The target is a chorismate mutase from Alcaligenaceae, and the starting design is a minibinder of 93 residues. Every structure and binding effect here comes from computation, and none of the binders has been made or tested.

Target: MSKPAMHNDERPAVERTLDAVRRDVAEIDRQIIAGLATRERLAAEAVRFKRSAADITDLPLRANLLARIDRQAADAGVSRALAHAVYNAILDVSIPRQLELFANRHVEPTSERD

Starting design: GKSVRQNYRLKYKGKSYKLRITASKKGVSIKPLDKNIKTKEDKEFAKIVKKVYKKYKSFTLKQLRKELAYPIDGNPITLLLIVAMAKELRELQ

Predicted starting complex, target first:
Amino acid sequence: MSKPAMHNDERPAVERTLDAVRRDVAEIDRQIIAGLATRERLAAEAVRFKRSAADITDLPLRANLLARIDRQAADAGVSRALAHAVYNAILDVSIPRQLELFANRHVEPTSERD
Amino acid sequence: GKSVRQNYRLKYKGKSYKLRITASKKGVSIKPLDKNIKTKEDKEFAKIVKKVYKKYKSFTLKQLRKELAYPIDGNPITLLLIVAMAKELRELQ
């Protein structure tokens, strides 16, 4: 009566499957979405400290952010083209949304209807 | 044709001004409601409103949002007026 064989698991490294790669990508996508959610909450929090709509659309501040992103992308080995496309898309959505939040306190709809 | 309309109040240089914004399939209009244009500030505000209307009356919601992200005119009042116009275009949809 033999026991189940125990194998020494010194086989060559298993080649990755497409499904395994896809699972890893999906996990990274979840992390990216979580980071975006946090970023949106922080951007909304920051709006409360802005004194002018121009402070939200400050183009020199936007340029400074993109310069920081360039350095972070280089350090992480991310292409500059990808990093810029992503962060420009984020800001293209975020800045108008921040202006809408700001405007809720500064351009007030009246209760009167015409 | 369908349209939406909303009255707004906003401050410019310490004074409150009233506006009406109307959005329809033809575009978005902005009309001052204050009758007494007497001070330098009143004239400045009226000029800003007229300039904003002339420039943006035919913009789509997408175009207005692009302008807010990349403003050619960073005047704070202009930005707030564009936001209000975009809000009414969104309401129309």
């Amino acid at each position: 009566m033999s026991k189940p064989a125990m194998h020494n698991d010194e086989r060559p490294a298993v080649e990755r499957t497409l499904d395994a790669v896809r699972r890893d990508v999906a996990e990274i996508d979840r992390q990216i979405i979580a980071g975006l959610a946090t970023r949106e909450r922080l951007a909304a929090e920051a709006v409360r400290f802005k004194r002018s709509a121009a402070d939200i659309t400050d183009l020199p501040l936007r340029a400074n952010l993109l310069a920081r992103i360039d350095r972070q992308a280089a350090d992480a080995g991310v292409s500059r083209a990808l990093a810029h496309a992503v962060y420009n898309a984020i800001l293209d959505v975020s800045i108008p949304r921040q202006l809408e939040l700001f405007a809720n306190r500064h351009v007030e709809p009246t209760s009167e209807r015409d | 044709g369908k349209s939406v309309r909303q009255n707004y109040r906003l401050k410019y240089k310490g004074k409150s001004y009233k506006l009406r914004i109307t959005a329809s399939k033809k575009g978005v209009s902005i009309k001052p409601l204050d009758k007494n244009i007497k001070t330098k500030e009143d004239k400045e505000f009226a000029k800003i409103v007229k300039k904003v209307y002339k420039k943006y009356k035919s913009f789509t919601l997408k175009q207005l949002r692009k302008e807010l992200a990349y403003p050619i005119d960073g005047n704070p009042i202009t930005l707030l007026l564009i936001v209000a116009m975009a809000k009414e275009l969104r309401e129309l949809q």

The binder's first strand runs along the target's C-terminal tail, pairing backbones at target Glu108 and Thr110. Its second and third helices, and the loop joining them, lie against a helical surface that includes target Ala53, Thr57, Pro96, Leu99 and Ala103. Polar contacts reach target Arg62, Asp92, Glu100 and Asn104. This design is the first reference, and each step mutates the best design so far.

## Step 1: Leu80 to Val

Predicted binding after Leu80 to Val, in the third helix, is far worse than that of the reference. The leucine packs against target Ala53, Phe102, Ala103 and Val107, while the variant has no reliable pose. Valine is probably too short to span this patch, and it suits helices less well.

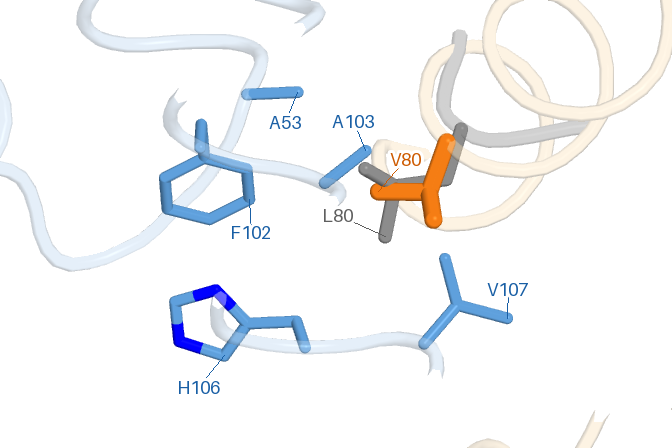
Leu80 to Val near target Ala53, Phe102, Ala103 and Val107, with the old side chain gray, the new one orange and target residues blue. Throughout, dashed lines are the polar contacts of just the one model drawn; a bond that most other predictions lack is treated as absent in the text.

## Step 2: Leu68 to Phe

With Leu68 to Phe, in the second helix, modelled binding moves downward. Leucine rests on target Pro96 and Leu99, and the variant cannot be placed with confidence. A rigid ring may fit poorly there despite being hydrophobic.

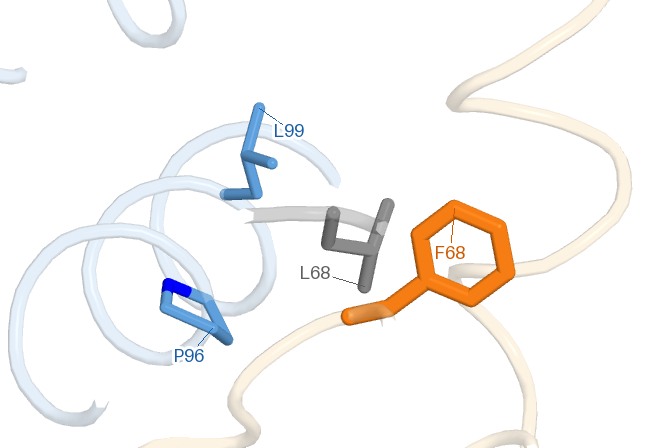
Leu68 to Phe, overlaid on the earlier pose, beside target Pro96 and Leu99.

## Step 3: Pro71 to Met

Pro71 to Met, in the connecting loop, is predicted to leave a poorer binder. Proline packs on target Thr57, and without it the pose is uncertain. Its ring may hold the loop in a shape that flexible methionine cannot maintain.

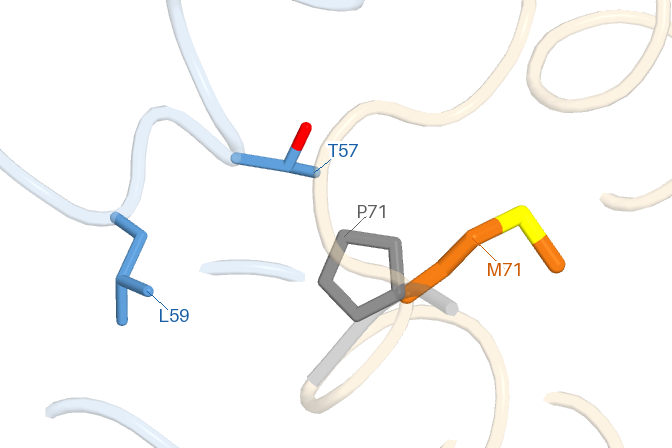
Pro71 to Met near target Thr57 and Leu59.

## Step 4: Pro71 to Thr and Pro76 to Leu

For Pro71 to Thr with Pro76 to Leu, predicted binding deteriorates sharply. Pro71 contacts target Thr57, while Pro76, in the third helix, only grazes target Ser52, Ala53 and Ala54. No dependable pose emerges. Removing both prolines could loosen the backbone, though their effects cannot be separated.

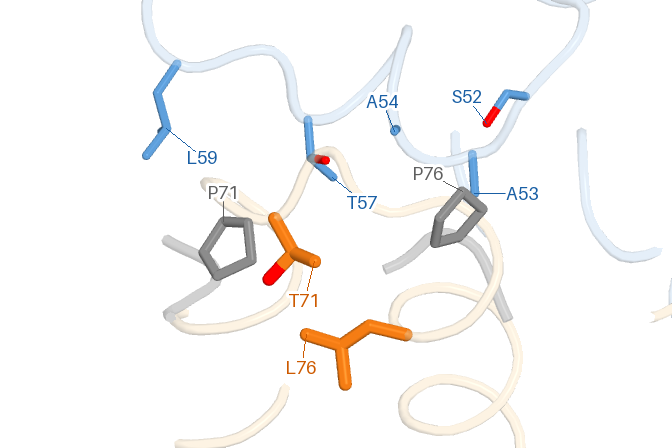
Pro71 to Thr and Pro76 to Leu, overlaid on the earlier pose, near target Ser52, Ala53, Ala54 and Thr57.

## Step 5: Leu10 to Ile and Leu79 to Tyr

The computed verdict on Leu10 to Ile with Leu79 to Tyr is strongly unfavorable. Leu10, on the first strand, touches target Val107, and Leu79, in the third helix, sits on target Ala53 and Thr57. The variant's placement is unresolved. Either altered branching or a bulky ring could disturb the fit.

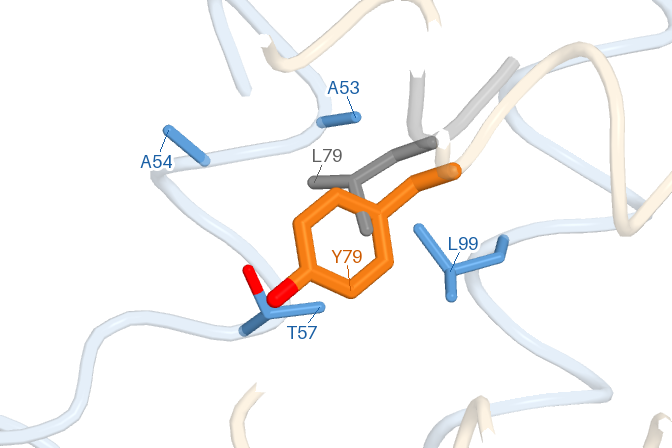
Leu79 to Tyr near target Ala53, Ala54, Thr57 and Leu99.

## Step 6: Arg5 to Glu and Arg90 to Asn

With Arg5 to Glu and Arg90 to Asn, the binder is expected to bind less avidly. Arg5, on the first strand, lies against target Asp114, and Arg90, in the third helix, forms a salt bridge with target Glu100. The variant has no trustworthy pose. Both mutations remove positive charge beside an acidic partner, so either may contribute.

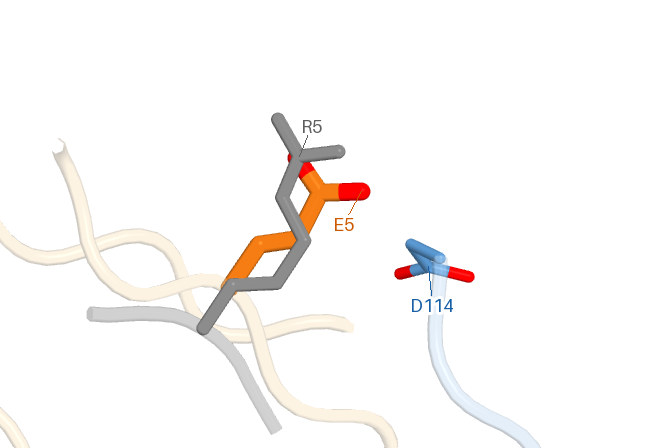
Arg5 to Glu, overlaid on the earlier pose, beside target Asp114.

## Step 7: Arg9 to Ala

Predicted binding after Arg9 to Ala, on the first strand, is on par with the reference. The salt bridge to target Glu108 disappears, but the backbone hydrogen bond to that residue remains. Backbone pairing seems to matter more here than charge. The mutation is not kept.

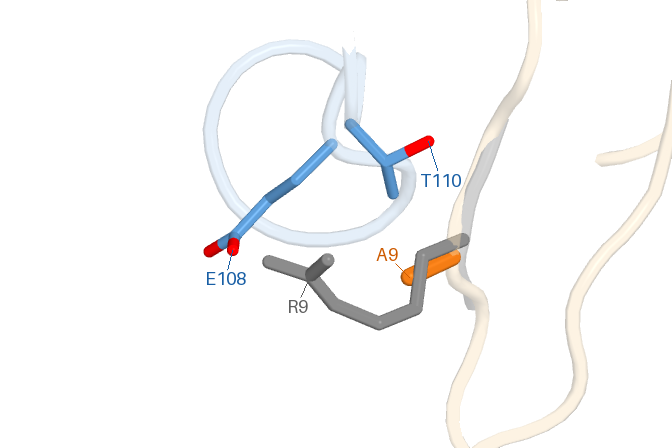
Arg9 to Ala near target Glu108 and Thr110.

## Step 8: Leu80 to Phe

Leu80 to Phe sends modelled binding steeply downward. Leucine's fit against target Ala53, Phe102, Ala103 and Val107 gives way to an uncertain pose. Since both a smaller and a larger hydrophobic residue fare badly, this site appears to select for shape.

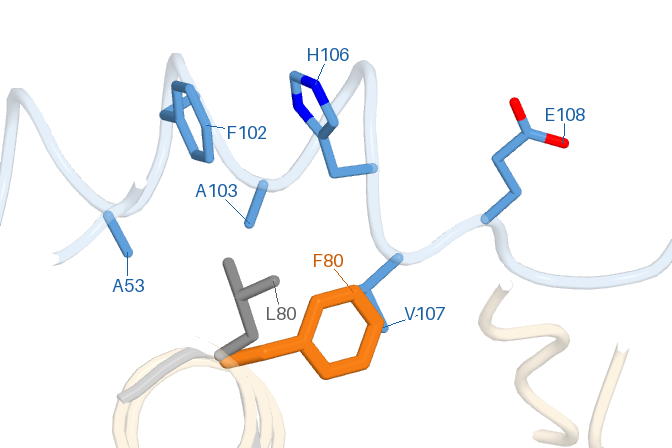
Leu80 to Phe, overlaid on the earlier pose, near target Ala53, Phe102, Ala103 and Val107.

## Step 9: Lys87 to Gln and Arg90 to Leu

Lys87 to Gln with Arg90 to Leu is predicted to make a much poorer binder. In the reference, these third-helix residues provide a hydrogen bond to target Asn104 and a salt bridge to target Glu100, respectively. The variant finds no convincing placement. Lost positive charge is a plausible cause, but neither mutation is isolated.

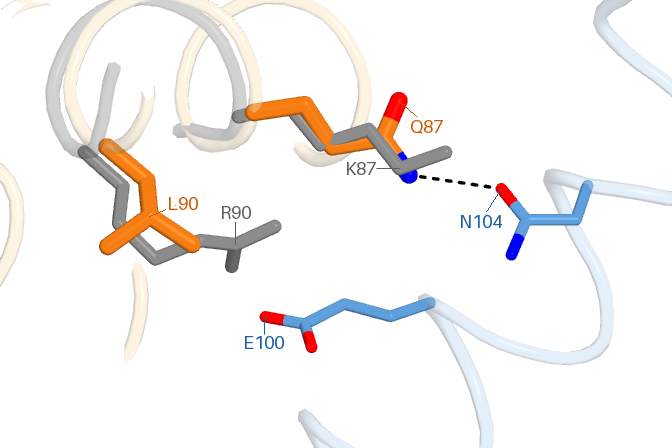
Lys87 to Gln and Arg90 to Leu near target Glu100 and Asn104.

## Step 10: Ala84 to Met

For Ala84 to Met, in the third helix, predicted binding improves. Alanine scarcely reaches target Val107, whereas methionine packs against it. The longer nonpolar chain likely fills spare room, outweighing the lost contact between binder Val83 and target Ala103. This variant becomes the reference.

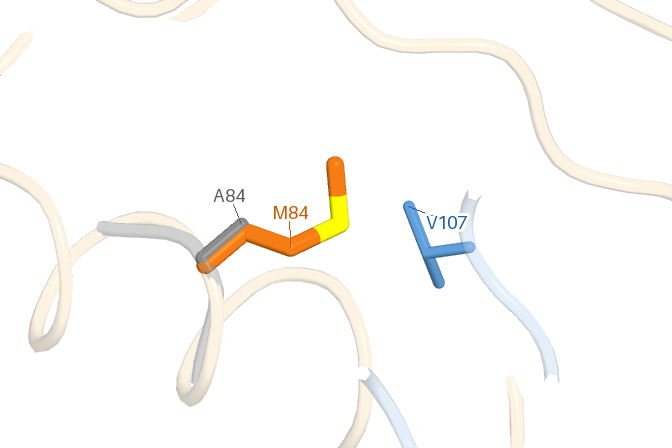
Ala84 to Met beside target Val107.

## Step 11: Leu68 to Phe

Looking at Leu68 to Phe on the new reference, the computed verdict is strongly unfavorable. Leucine still sits on target Pro96 and Leu99, and phenylalanine again leaves the pose in doubt. The repeat supports a shape mismatch that Met84 does not offset.

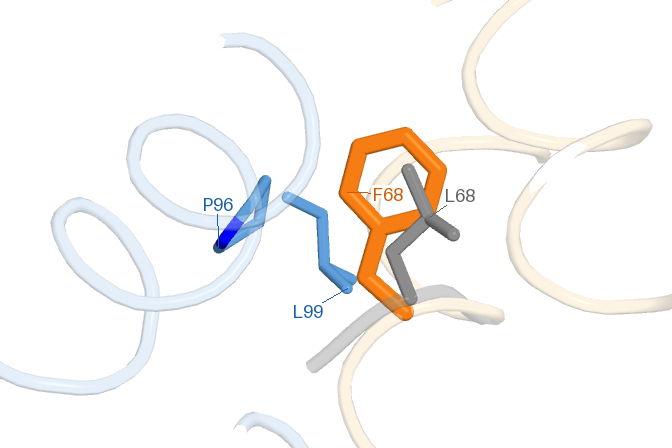
Leu68 to Phe, superposed on the earlier pose, with target Pro96 and Leu99.

## Step 12: Gln6 to Ile and Tyr70 to His

With Gln6 to Ile and Tyr70 to His, the binder is expected to bind more avidly. On the first strand, isoleucine keeps glutamine's packing on target Arg113 but gives up its hydrogen bonds to target Ser111 and Arg113. In the loop, tyrosine packs and hydrogen-bonds with target Arg62 and Asp92, while histidine retains only the hydrogen bond to Asp92. Binder Asn7 gains a backbone hydrogen bond to target Thr110, and binder Leu80 loses touch with target Val107.

These contacts do not readily explain the gain. Isoleucine's preference for strands may help, but neither mutation can be credited alone. Both carry forward.

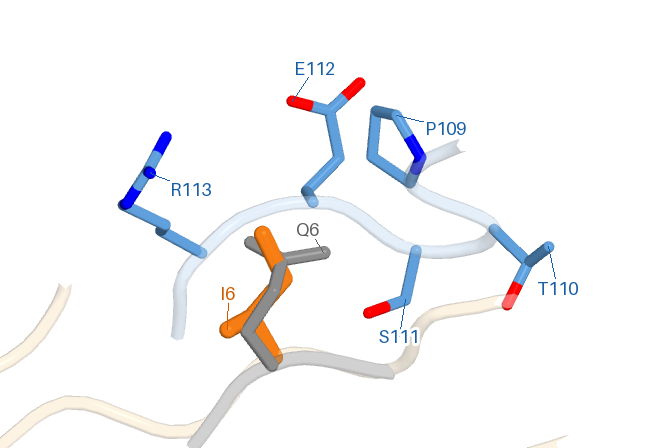
Gln6 to Ile beside the target stretch from Pro109 to Arg113.

## Step 13: Ile72 to Lys

Predicted binding after Ile72 to Lys, in the loop, is better than that of the reference. Neither residue makes a lasting target contact, so the cause is unclear. Lysine may simply suit the loop's surroundings better. It joins the reference.

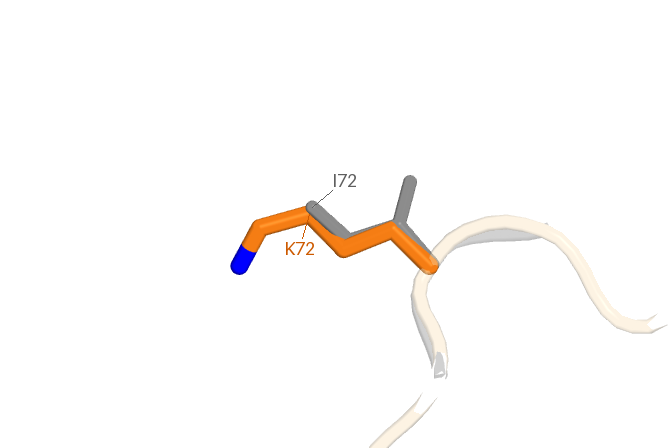
Ile72 to Lys, with no target residue close enough to draw.

## Step 14: Tyr53 to Lys

With binder Tyr53 to Lys, in the first helix, modelled binding drops a long way. The tyrosine has no persistent target contact, yet the variant cannot be docked reliably. The ring may support the binder's own fold.

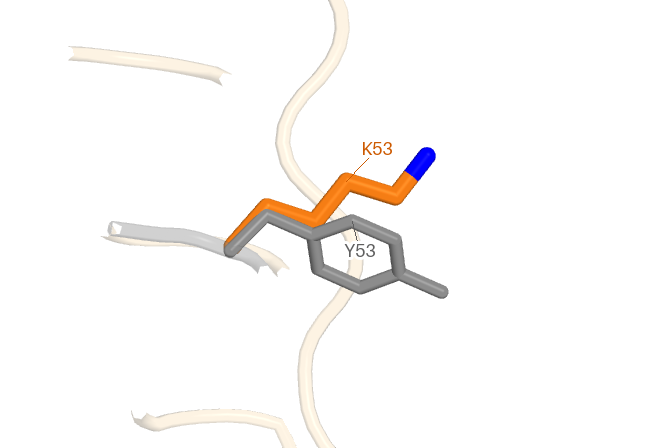
Binder Tyr53 to Lys, overlaid on the earlier pose, with no target residue near enough to show.

## Step 15: Tyr12 to Phe and Ala86 to Leu

Tyr12 to Phe, on the first strand, with Ala86 to Leu, in the third helix, is predicted to leave binding about unchanged. Neither position steadily touches the target before or after. Binder Leu80 regains target Val107, while binder Tyr8, Arg65 and Met84 lose packing on target Glu108, Pro96 and Ala103, respectively. These shifts apparently matter little overall, and the reference stays.

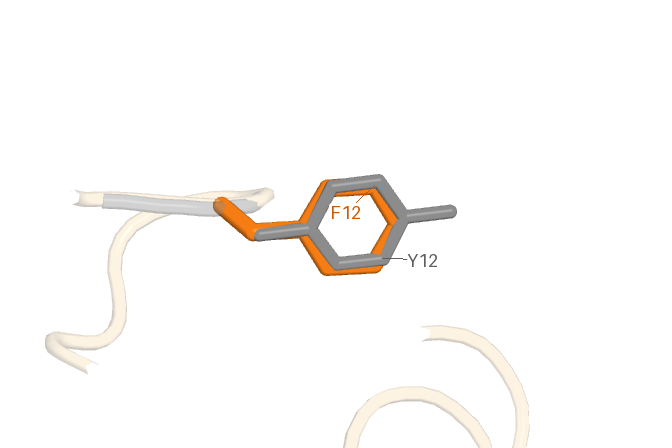
Tyr12 to Phe, with no target residue within drawing range.

## Step 16: Arg9 to Tyr

For Arg9 to Tyr, predicted binding deteriorates greatly. In the current reference, Arg9 pairs backbones with target Glu108 and packs on target Thr110, while the variant has no settled pose. Alanine was tolerated earlier, so the ring's bulk is a likelier problem than the lost charge.

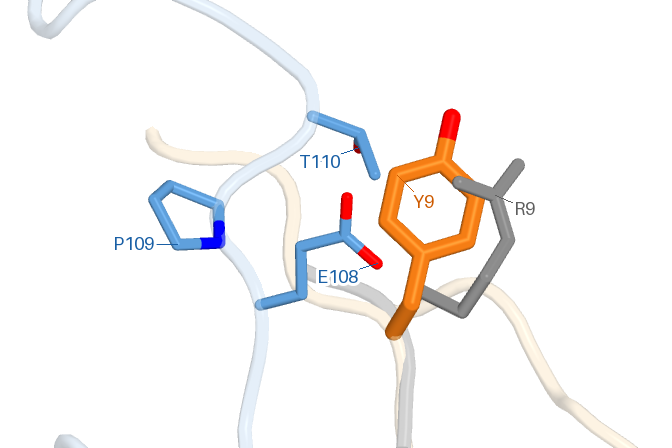
Arg9 to Tyr, overlaid on the earlier pose, near target Glu108, Pro109 and Thr110.

## Step 17: Arg9 to Lys and His70 to Lys

The computed verdict on Arg9 to Lys with His70 to Lys is heavily unfavorable. Lys9 preserves arginine's contacts and adds a salt bridge to target Glu108. Lys70 loses the hydrogen bond to target Asp92 and only brushes target Thr57. Binder Pro71 shifts from target Thr57 to Leu59 and Arg62, binder Met84 leaves target Ala103, and binder Glu91 approaches the like-charged target Glu100. The disturbed loop makes position 70 the likelier cause, though it is not tested alone.

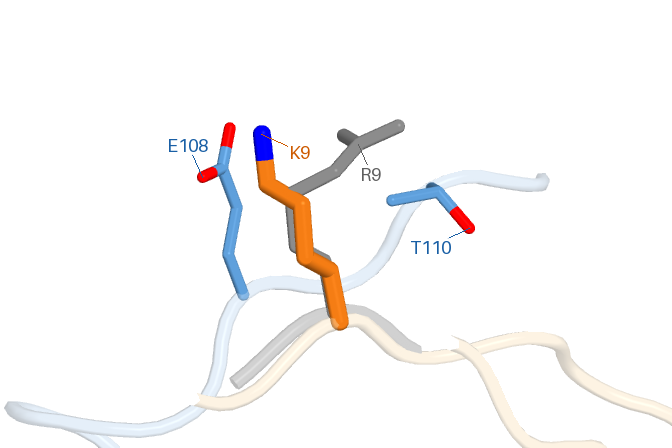
Arg9 to Lys near target Glu108 and Thr110.

## Step 18: Leu79 to Ala

With Leu79 to Ala, the binder is expected to bind far less avidly. Leucine packs on target Ala53 and Thr57, whereas alanine touches target Leu99 in a different pose. Leucine's size and shape probably help seat the third helix.

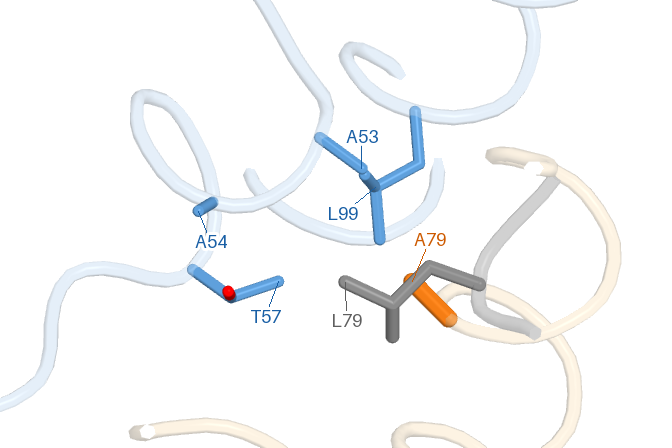
Leu79 to Ala near target Ala53, Ala54, Thr57 and Leu99.

## The final design

The best design comes from step 13 and carries Gln6 to Ile, Tyr70 to His, Ile72 to Lys and Ala84 to Met. Its interface is modelled with confidence, and its predicted binding is far better than that of the starting design.

Final design: GKSVRINYRLKYKGKSYKLRITASKKGVSIKPLDKNIKTKEDKEFAKIVKKVYKKYKSFTLKQLRKELAHPKDGNPITLLLIVMMAKELRELQ

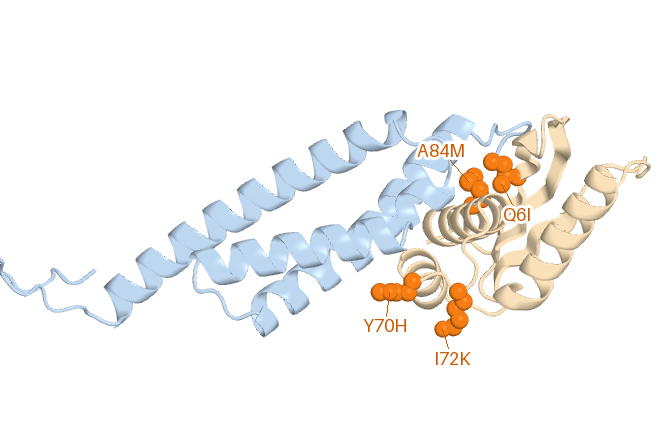
The final complex, with the target pale blue, the binder pale orange and side chains that differ from the start as orange spheres.

## What this target wants

The predictions favor closely fitted aliphatic side chains on the target's helical surface: binder Leu68 on target Pro96 and Leu99, Leu79 on Ala53 and Thr57, and Leu80 on Ala53, Phe102 and Ala103. A longer nonpolar chain, methionine, is favored at binder position 84 to reach target Val107.

Along the target's tail, they favor a strand that maintains backbone pairing, with the Glu108 salt bridge apparently optional. In the binder's loop, they favor proline at 71, lysine at 72 and a hydrogen bond from 70 to target Asp92. Binder Arg5, Lys87 and Arg90 appear worth keeping near target Asp114, Asn104 and Glu100, although the evidence comes from paired mutations, as it does for Ile6 and His70.

The predictions disfavor aromatic rings at binder positions 9, 68 and 80, smaller side chains at 79 and 80, and lysine in place of binder Tyr53, even though that residue makes no steady contact with the target.